The target is a KNR4-like protein from Ruminococcus, annotated as coordinating cell wall assembly and cell proliferation. Its binding site spans strands, loops and helices, and mixes acidic side chains with aromatic rings, a run of glycines and a small hydrophobic patch.

The target sequence, which may be one domain of the protein, is: MEIFDRFEFAEPYRGEPIEDVGGVLLPEDYLAFMHEHDGGEGEVCGTYLVLFPLEDLKMVTDNYDAAELLPGCVIIGGDGGGELYGVDENGRYFNVPAMIDRKDITYLGDSFEAFIKNAAAMWEGDG

The starting design is a 90-residue minibinder: SKLFKRIAKVFYRLAEEFLQSLDHQVRNGDADFERLKYIVRKRFGRVVDKAEEVNEADGGDGEQLEAIKRMKETQEYMLNLILEEEKLMN

Predicted complex (target, then binder):
């Protein structure tokens, strides 16, 4: 996608095939992106995006207590400043503050492209 | 309390992630210093505020008050780093 002009892509994923984290299936379009670029960090559509490497997803999900607080979800990234992005067991992408409460989930679509565009659209320091 | 410990854990995880992101942005000339200051002042501020609320609900605890002080010191440290980097960029 052309919107990644200032995004620093990581190298292609070289590890064992990954379909899920803790039994939660990862969306195919996300995995397709991650196999070409195993994460990365930078500006996307005027906002900041961090995508964690596939090997780190379990650790990151556990570090925010998301396995307990958001059963059936995996944390995949963030904005570098207190907002997290994840996927649920139904293949939907979402945003949630790092102080996780399920009621604060904002769904960002069911495709990787929609996720990126909607994440960018919602960032602006709502205050 | 368990809720307080969770808030503290989240604060320091966020601080770790933020510092890595700050370092990346500065090295690559991508730093948006106003956004970075906003994050430290407002978003980390909300986490500290929540810790204070929980401590008050727990009846006030000296150990938790000391932890809150340390969170505020970390917040100030992060802000000072941003301000120093901003000065270096002229």
């Amino acid at each position: 996608m052309e919107i990644f002009d200032r995004f620093e892509f990581a190298e292609p994923y070289r590890g064992e095939p990954i379909e899920d984290v803790g039994g939660v299936l990862l969306p195919e379009d996300y995995l397709a992106f991650m196999h070409e670029h195993d994460g990365g960090e930078g500006e996307v559509c005027g906002t900041y995006l961090v995508l964690f490497p596939l090997e780190d997803l379990k650790m990151v999900t556990d570090n925010y207590d998301a396995a307990e607080l958001l059963p059936g979800c995996v944390i995949i990234g963030g904005d570098g400043g207190g907002e997290l992005y994840g996927v649920d067991e139904n293949g939907r992408y979402f945003n949630v503050p790092a102080m996780i409460d399920r009621k604060d989930i904002t769904y960002l679509g069911d495709s990787f492209e929609a996720f990126i565009k909607n994440a960018a659209a919602m960032w602006e320091g709502d205050g | 309390s368990k809720l307080f410990k969770r808030i503290a854990k989240v604060f320091y995880r966020l601080a770790e992630e933020f510092l890595q992101s700050l370092d990346h942005q500065v090295r690559n000339g991508d730093a948006d210093f106003e956004r970075l200051k906003y994050i430290v002042r407002k978003r980390f501020g909300r986490v500290v505020d929540k810790a204070e609320e929980v401590n008050e609900a727990d009846g006030g605890d000296g150990e938790q008050l000391e932890a809150i002080k340390r969170m505020k010191e970390t917040q100030e440290y992060m802000l000072n780093l941003i301000l120093e980097e901003e000065k270096l960029m002229n």

All structures and outcomes described here are computed predictions, not experimental measurements.

The binder's first helix runs from target Asp65 and Glu68, past Ala98, Met99 and Tyr64, to the strands carrying Tyr48, Glu8 and Glu41. The following loop meets target Arg6, and the second helix lies along target Trp123, Met99 and the glycine-rich stretch from Asp79 to Glu83. Each trial makes a replacement in the baseline, meaning the best design so far, and is compared with it.

In trial 1, as far as binding the target goes, Asp30Ile is predicted to be beneficial. Asp30, in the binder's loop, forms a salt bridge with target Arg6, whereas isoleucine packs against that residue. Arginine has a hydrocarbon stem as well as a charged tip, and covering it may be worth more than a charge pair that competes with water. Ile30 joins the baseline.

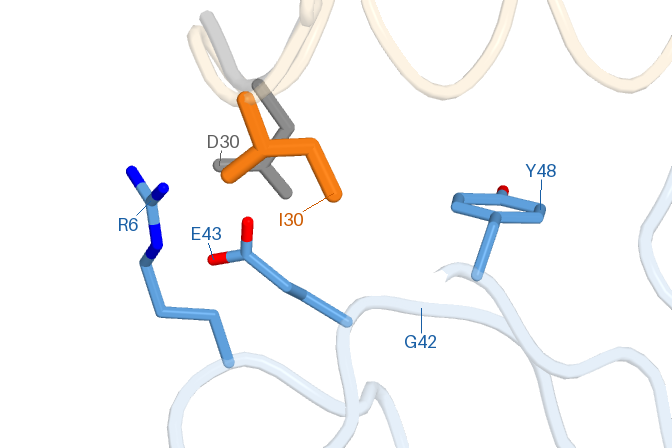
Asp30Ile is shown with the old side chain in gray, the new one in orange, and target Arg6, Gly42, Glu43 and Tyr48 in blue. Dashes in these pictures mark polar contacts in a single prediction; some don't hold up in repeat predictions, and the text doesn't count them.

Trial 2 makes the replacement Leu14Asp, and the predicted outcome for binding is a steep decline. Leu14, on the binder's first helix, rests against target Tyr64, Gly82 and Ala98. With aspartate, the binder cannot be placed reliably on the target, so there are no new contacts to interpret. The likely cause is the loss of hydrophobic packing, together with the cost of burying a negative charge in an already acidic site. Leu14 stays.

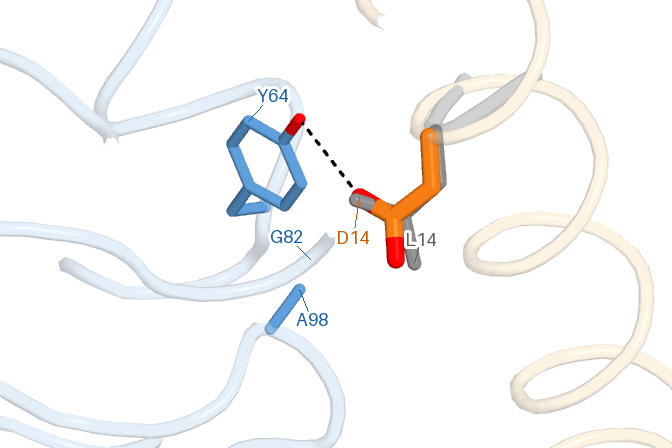
Leu14Asp is shown with target Tyr64, Gly82 and Ala98.

Trial 3 sets Tyr38Lys against the baseline, and modelled binding is weaker. Tyr38, on the binder's second helix, only grazes target Trp123, and lysine makes similarly faint contact with target Asp126. Nearby, binder Arg35 loses its hydrogen bond to the backbone of target Asp79. The tyrosine may therefore help position its neighbors, and it is retained.

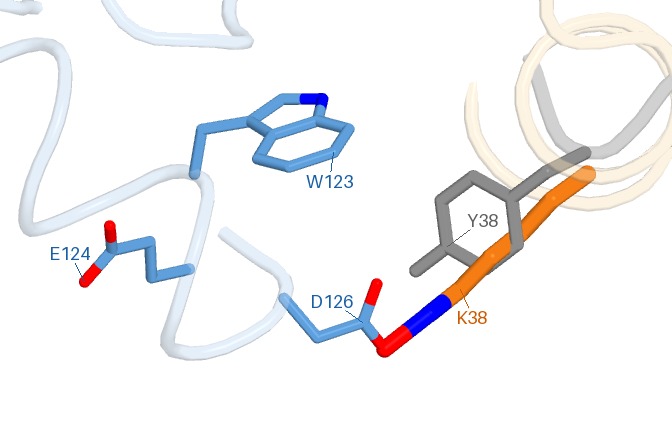
Tyr38Lys is shown beside target Trp123, Glu124 and Asp126.

In trial 4, Ser21Leu is detrimental to predicted binding. Ser21, on the binder's first helix, packs against target Tyr48. Leucine keeps that contact and reaches target Gly80, while binder Arg43 gains packing against target Gly81. However, binder Glu17 loses its packing with target Phe52, as does binder His24 with target Glu8. The larger side chain seems to make its own contacts at the expense of the helical turns on either side, and the baseline keeps serine.

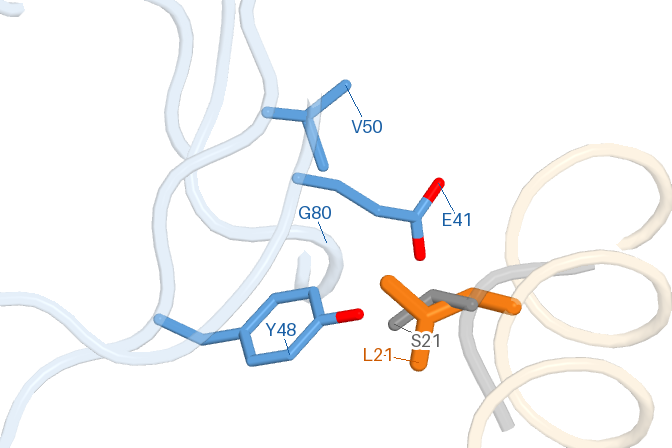
Ser21Leu is shown among target Glu41, Tyr48, Val50 and Gly80.

Trial 5 changes the binder by Ile30Val, and the computed outcome is a decline in binding. Isoleucine packs against target Arg6, but valine, one carbon smaller, hardly reaches it. Both are branched and nonpolar, which suggests that this loop position needs reach as well as hydrophobicity. Ile30 remains.

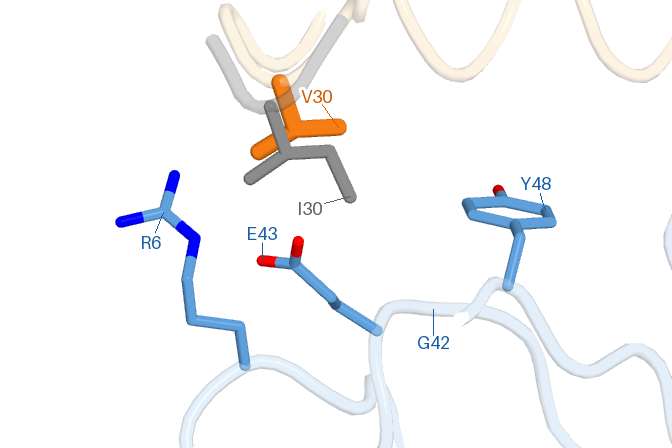
Ile30Val is shown with target Arg6, Gly42, Glu43 and Tyr48.

In trial 6, Tyr38Arg is predicted to bind more weakly than the baseline. The tyrosine's light touch on target Trp123 disappears, and arginine finds no lasting partner. A positive charge might seem a natural match for an acidic target, but a flexible side chain probably gains little without a well-placed carboxylate to meet. The replacement is dropped.

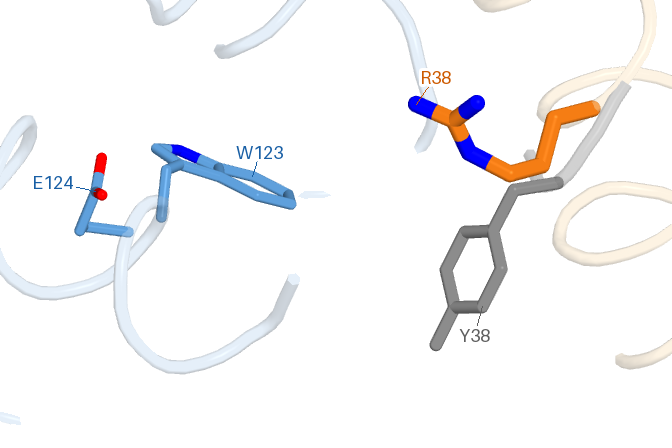
Tyr38Arg is shown near target Trp123 and Glu124.

In trial 7, as far as modelled binding goes, Lys9Thr is detrimental. Lys9, on the binder's first helix, forms a salt bridge with target Asp65, while threonine makes no consistent contact with the target. Losing the charge pair is the simplest explanation, though threonine's modest tendency to form helices may add to the cost. Lys9 is kept.

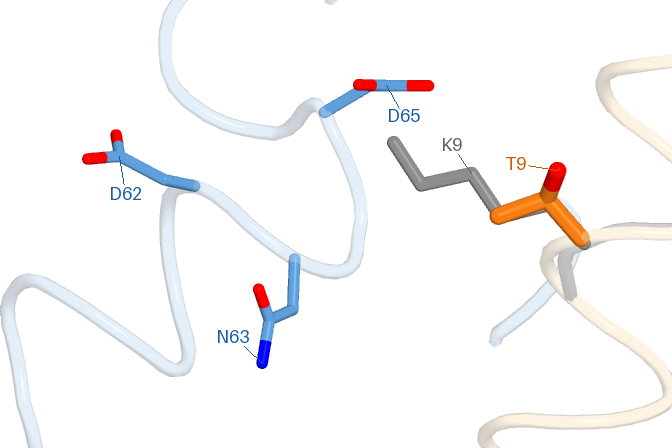
Lys9Thr is shown with target Asp62, Asn63 and Asp65.

Trial 8 introduces Tyr38Leu, and the expected result for binding is a decline. Leucine brushes target Gly127 where tyrosine brushes Trp123, and elsewhere binder Ser21 gains a hydrogen bond to target Glu41. These contacts do not explain the decline, although the result suggests that hydrophobicity alone cannot stand in for tyrosine. The baseline is unchanged.

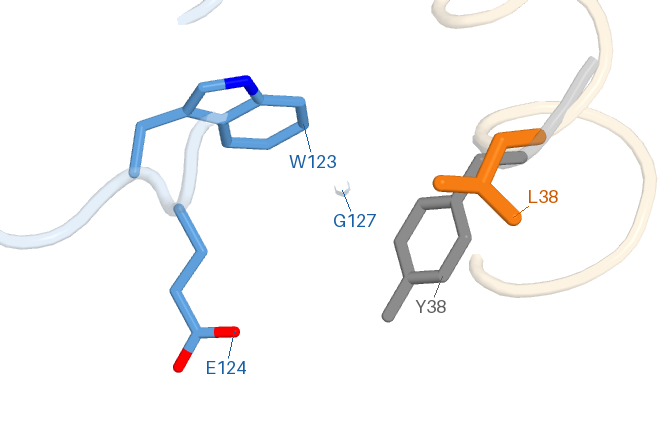
Tyr38Leu is shown beside target Trp123, Glu124 and Gly127.

Trial 9 compares Lys9Gln with the baseline, and predicted binding is weaker. Glutamine is fairly long and suits a helix, yet it offers only a glancing contact with target Asp65 in place of the salt bridge. Taken with the threonine result, this points to positive charge as the useful feature of binder Lys9, which stays.

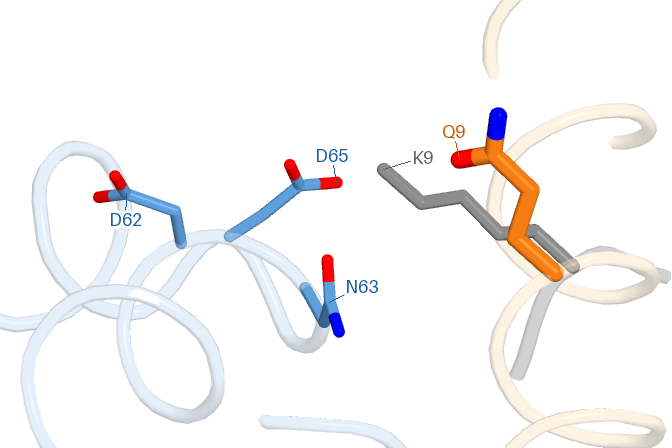
Lys9Gln is shown with target Asp62, Asn63 and Asp65.

In trial 10, His24Phe is neutral as far as predicted binding goes. At this position, late in the binder's first helix, both rings pack against target Glu8 and Glu41. Phenylalanine cannot make the hydrogen bonds to target Glu8 and Tyr48 that histidine shows in the starting design, so ring packing may matter more here than polarity. With no clear gain, the baseline keeps His24.

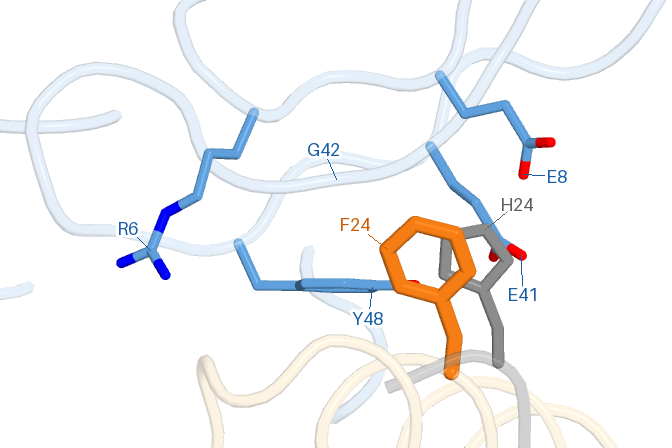
His24Phe is shown among target Arg6, Glu8, Glu41, Gly42 and Tyr48.

Trial 11 makes the replacement Tyr38Asn, and modelled binding declines. Asparagine only skims target Gly127, the faint contact with target Trp123 is gone, and binder Arg35 loses its salt bridge to target Asp79. Tyr38 is retained. Its large ring may help shape this edge of the interface, but support for Arg35 cannot be the whole explanation, since the arginine and leucine variants decline without any such loss.

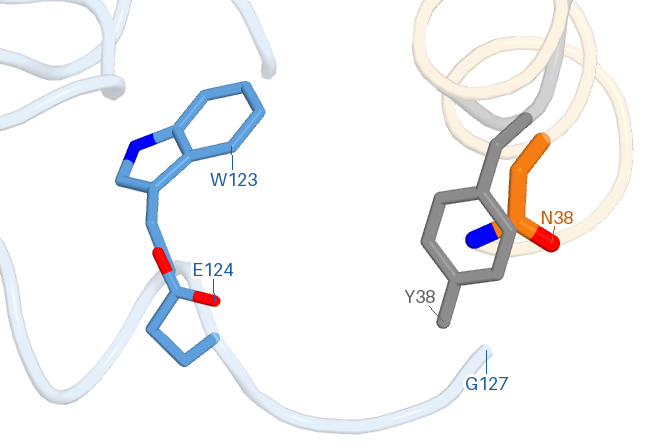
Tyr38Asn is shown near target Trp123, Glu124 and Gly127.

Trial 12 sets Arg43Val against the baseline, and computed binding is weaker. Arg43, on the binder's second helix, forms a salt bridge with target Asp79, donates a hydrogen bond to the backbone of Gly81 and packs against Trp123. Valine manages only marginal contact with target Gly81 and Gly82. A glycine-rich loop leaves its backbone accessible, which probably favors a long hydrogen-bond donor over a short nonpolar group. Arg43 stays.

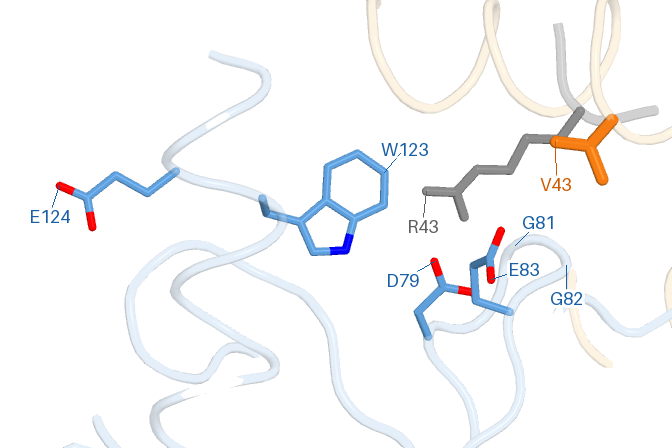
Arg43Val is shown with target Asp79, Gly81, Gly82, Glu83, Trp123 and Glu124.

In trial 13, Glu17Thr is predicted to be detrimental to binding. In the baseline, Glu17 on the first helix lies against target Phe52 and Tyr64 and hydrogen bonds to the latter. Threonine scarcely contacts Tyr64. Although it can also form hydrogen bonds, it appears too short to serve these partners, and glutamate is kept.

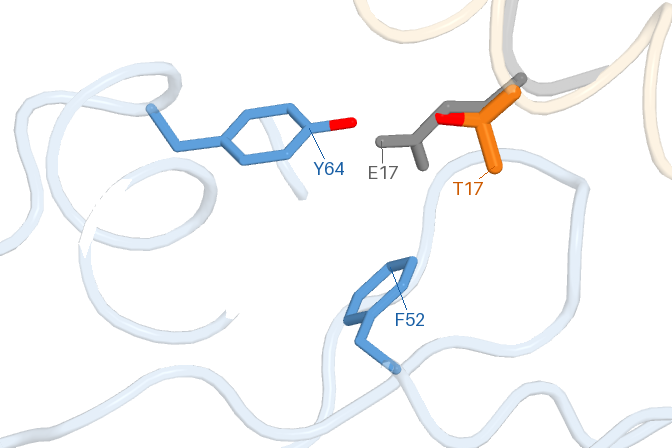
Glu17Thr is shown beside target Phe52 and Tyr64.

Trial 14 changes the binder by Val10Met, and the predicted outcome is a decline in binding. Both side chains reach from the first helix to target Ala98 and Met99. With methionine, however, binder Ile7 loses its packing against target Met99, and binder Glu17 its packing against target Phe52. The extra length plausibly disturbs the seating of the helix where valine already fits. Val10 remains.

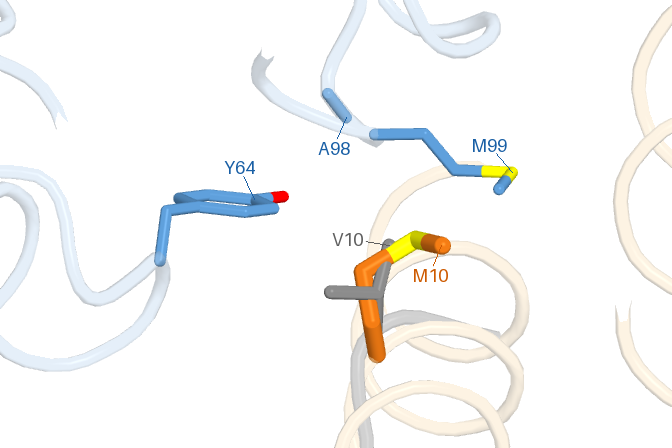
Val10Met is shown with target Tyr64, Ala98 and Met99.

In trial 15, Arg13Leu is predicted to bind more strongly than the baseline. Arg13, on the binder's first helix, packs against target Tyr64 without forming a salt bridge. Leucine packs against both Tyr64 and Asn63, though arginine also reaches that asparagine in the starting design. The gain may come from covering the aromatic ring with a less flexible side chain that has no charge to pull out of water. Leu13 joins Ile30 in the baseline.

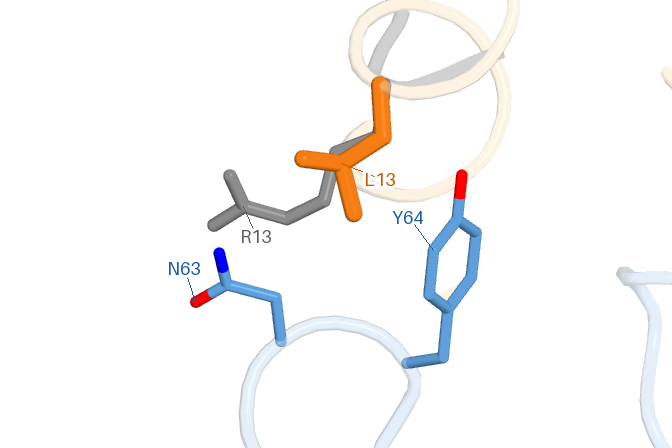
Arg13Leu is shown beside target Asn63 and Tyr64.

In trial 16, as far as computed binding goes, Leu14Met is beneficial. Leucine contacts target Tyr64, Gly82 and Ala98, while methionine keeps only Gly82 and Ala98, so the contacts alone do not account for the gain. An unbranched, flexible side chain may fit more comfortably against these small residues while keeping the nonpolar character that aspartate lacks. Met14 is carried forward.

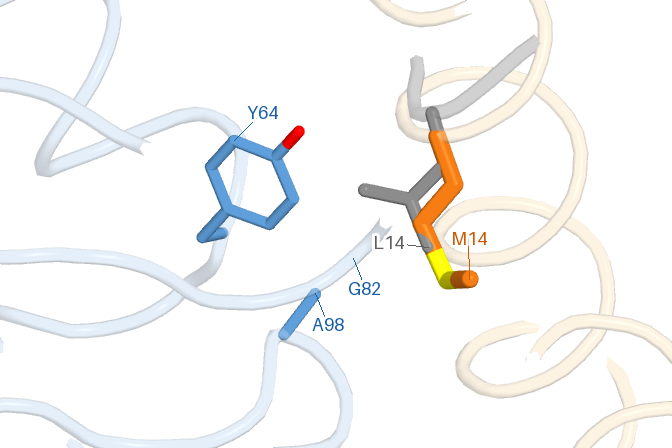
Leu14Met is shown with target Tyr64, Gly82 and Ala98.

Trial 17 introduces Leu65Glu, and the predicted outcome for binding is essentially no change. This position lies on the binder's third helix, where neither side chain makes sustained contact with the target. That probably explains why so large a chemical change has so little effect. The baseline keeps Leu65.

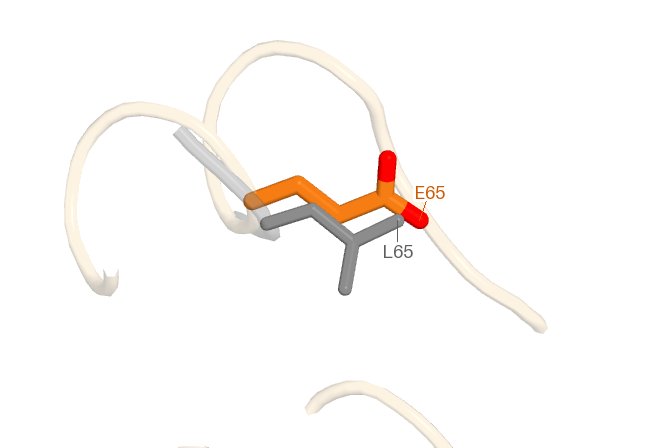
Leu65Glu is shown with no target residue close enough to be drawn.

The best design overall is Arg13Leu + Leu14Met + Asp30Ile. It is predicted to bind far better than the starting design, and its interface is modelled with confidence.

Its sequence is: SKLFKRIAKVFYLMAEEFLQSLDHQVRNGIADFERLKYIVRKRFGRVVDKAEEVNEADGGDGEQLEAIKRMKETQEYMLNLILEEEKLMN

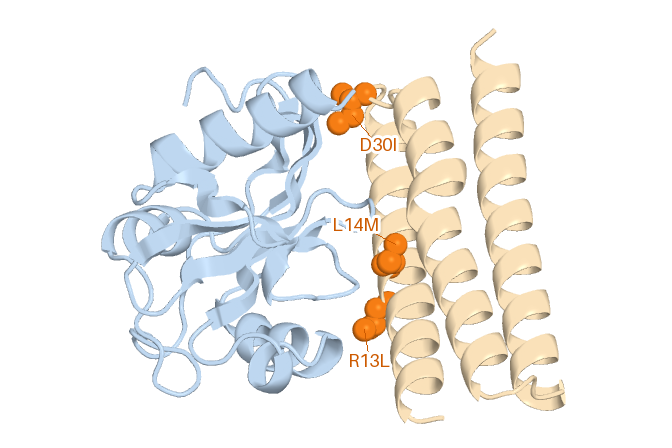
The whole final complex is shown with the target in pale blue, the binder in pale orange, and the side chains that differ from the start as orange spheres.

For this target, the predictions favor a binder whose first helix presents a closely fitted nonpolar face: compact Val10 against target Ala98 and Met99, Leu13 against target Asn63 and Tyr64, and Met14 against target Gly82 and Ala98. Farther along the binder, they prefer a small residue at position 21, accept either histidine or phenylalanine at 24, and favor a hydrophobic side chain at 30 that is long enough to pack against target Arg6.

Around this face, they favor long charged side chains with specific partners: binder Lys9 near target Asn63 and Asp65, binder Glu17 beside target Phe52 and Tyr64, and binder Arg43 at target Asp79 and the Gly81 backbone. Tyrosine at binder position 38 is preferred to every alternative tried, despite its slight direct contact. The changes to avoid, by these predictions, are added bulk at 10 or 21, shorter uncharged side chains at 9, 17 or 43, loss of the tyrosine at 38 and, above all, aspartate at 14.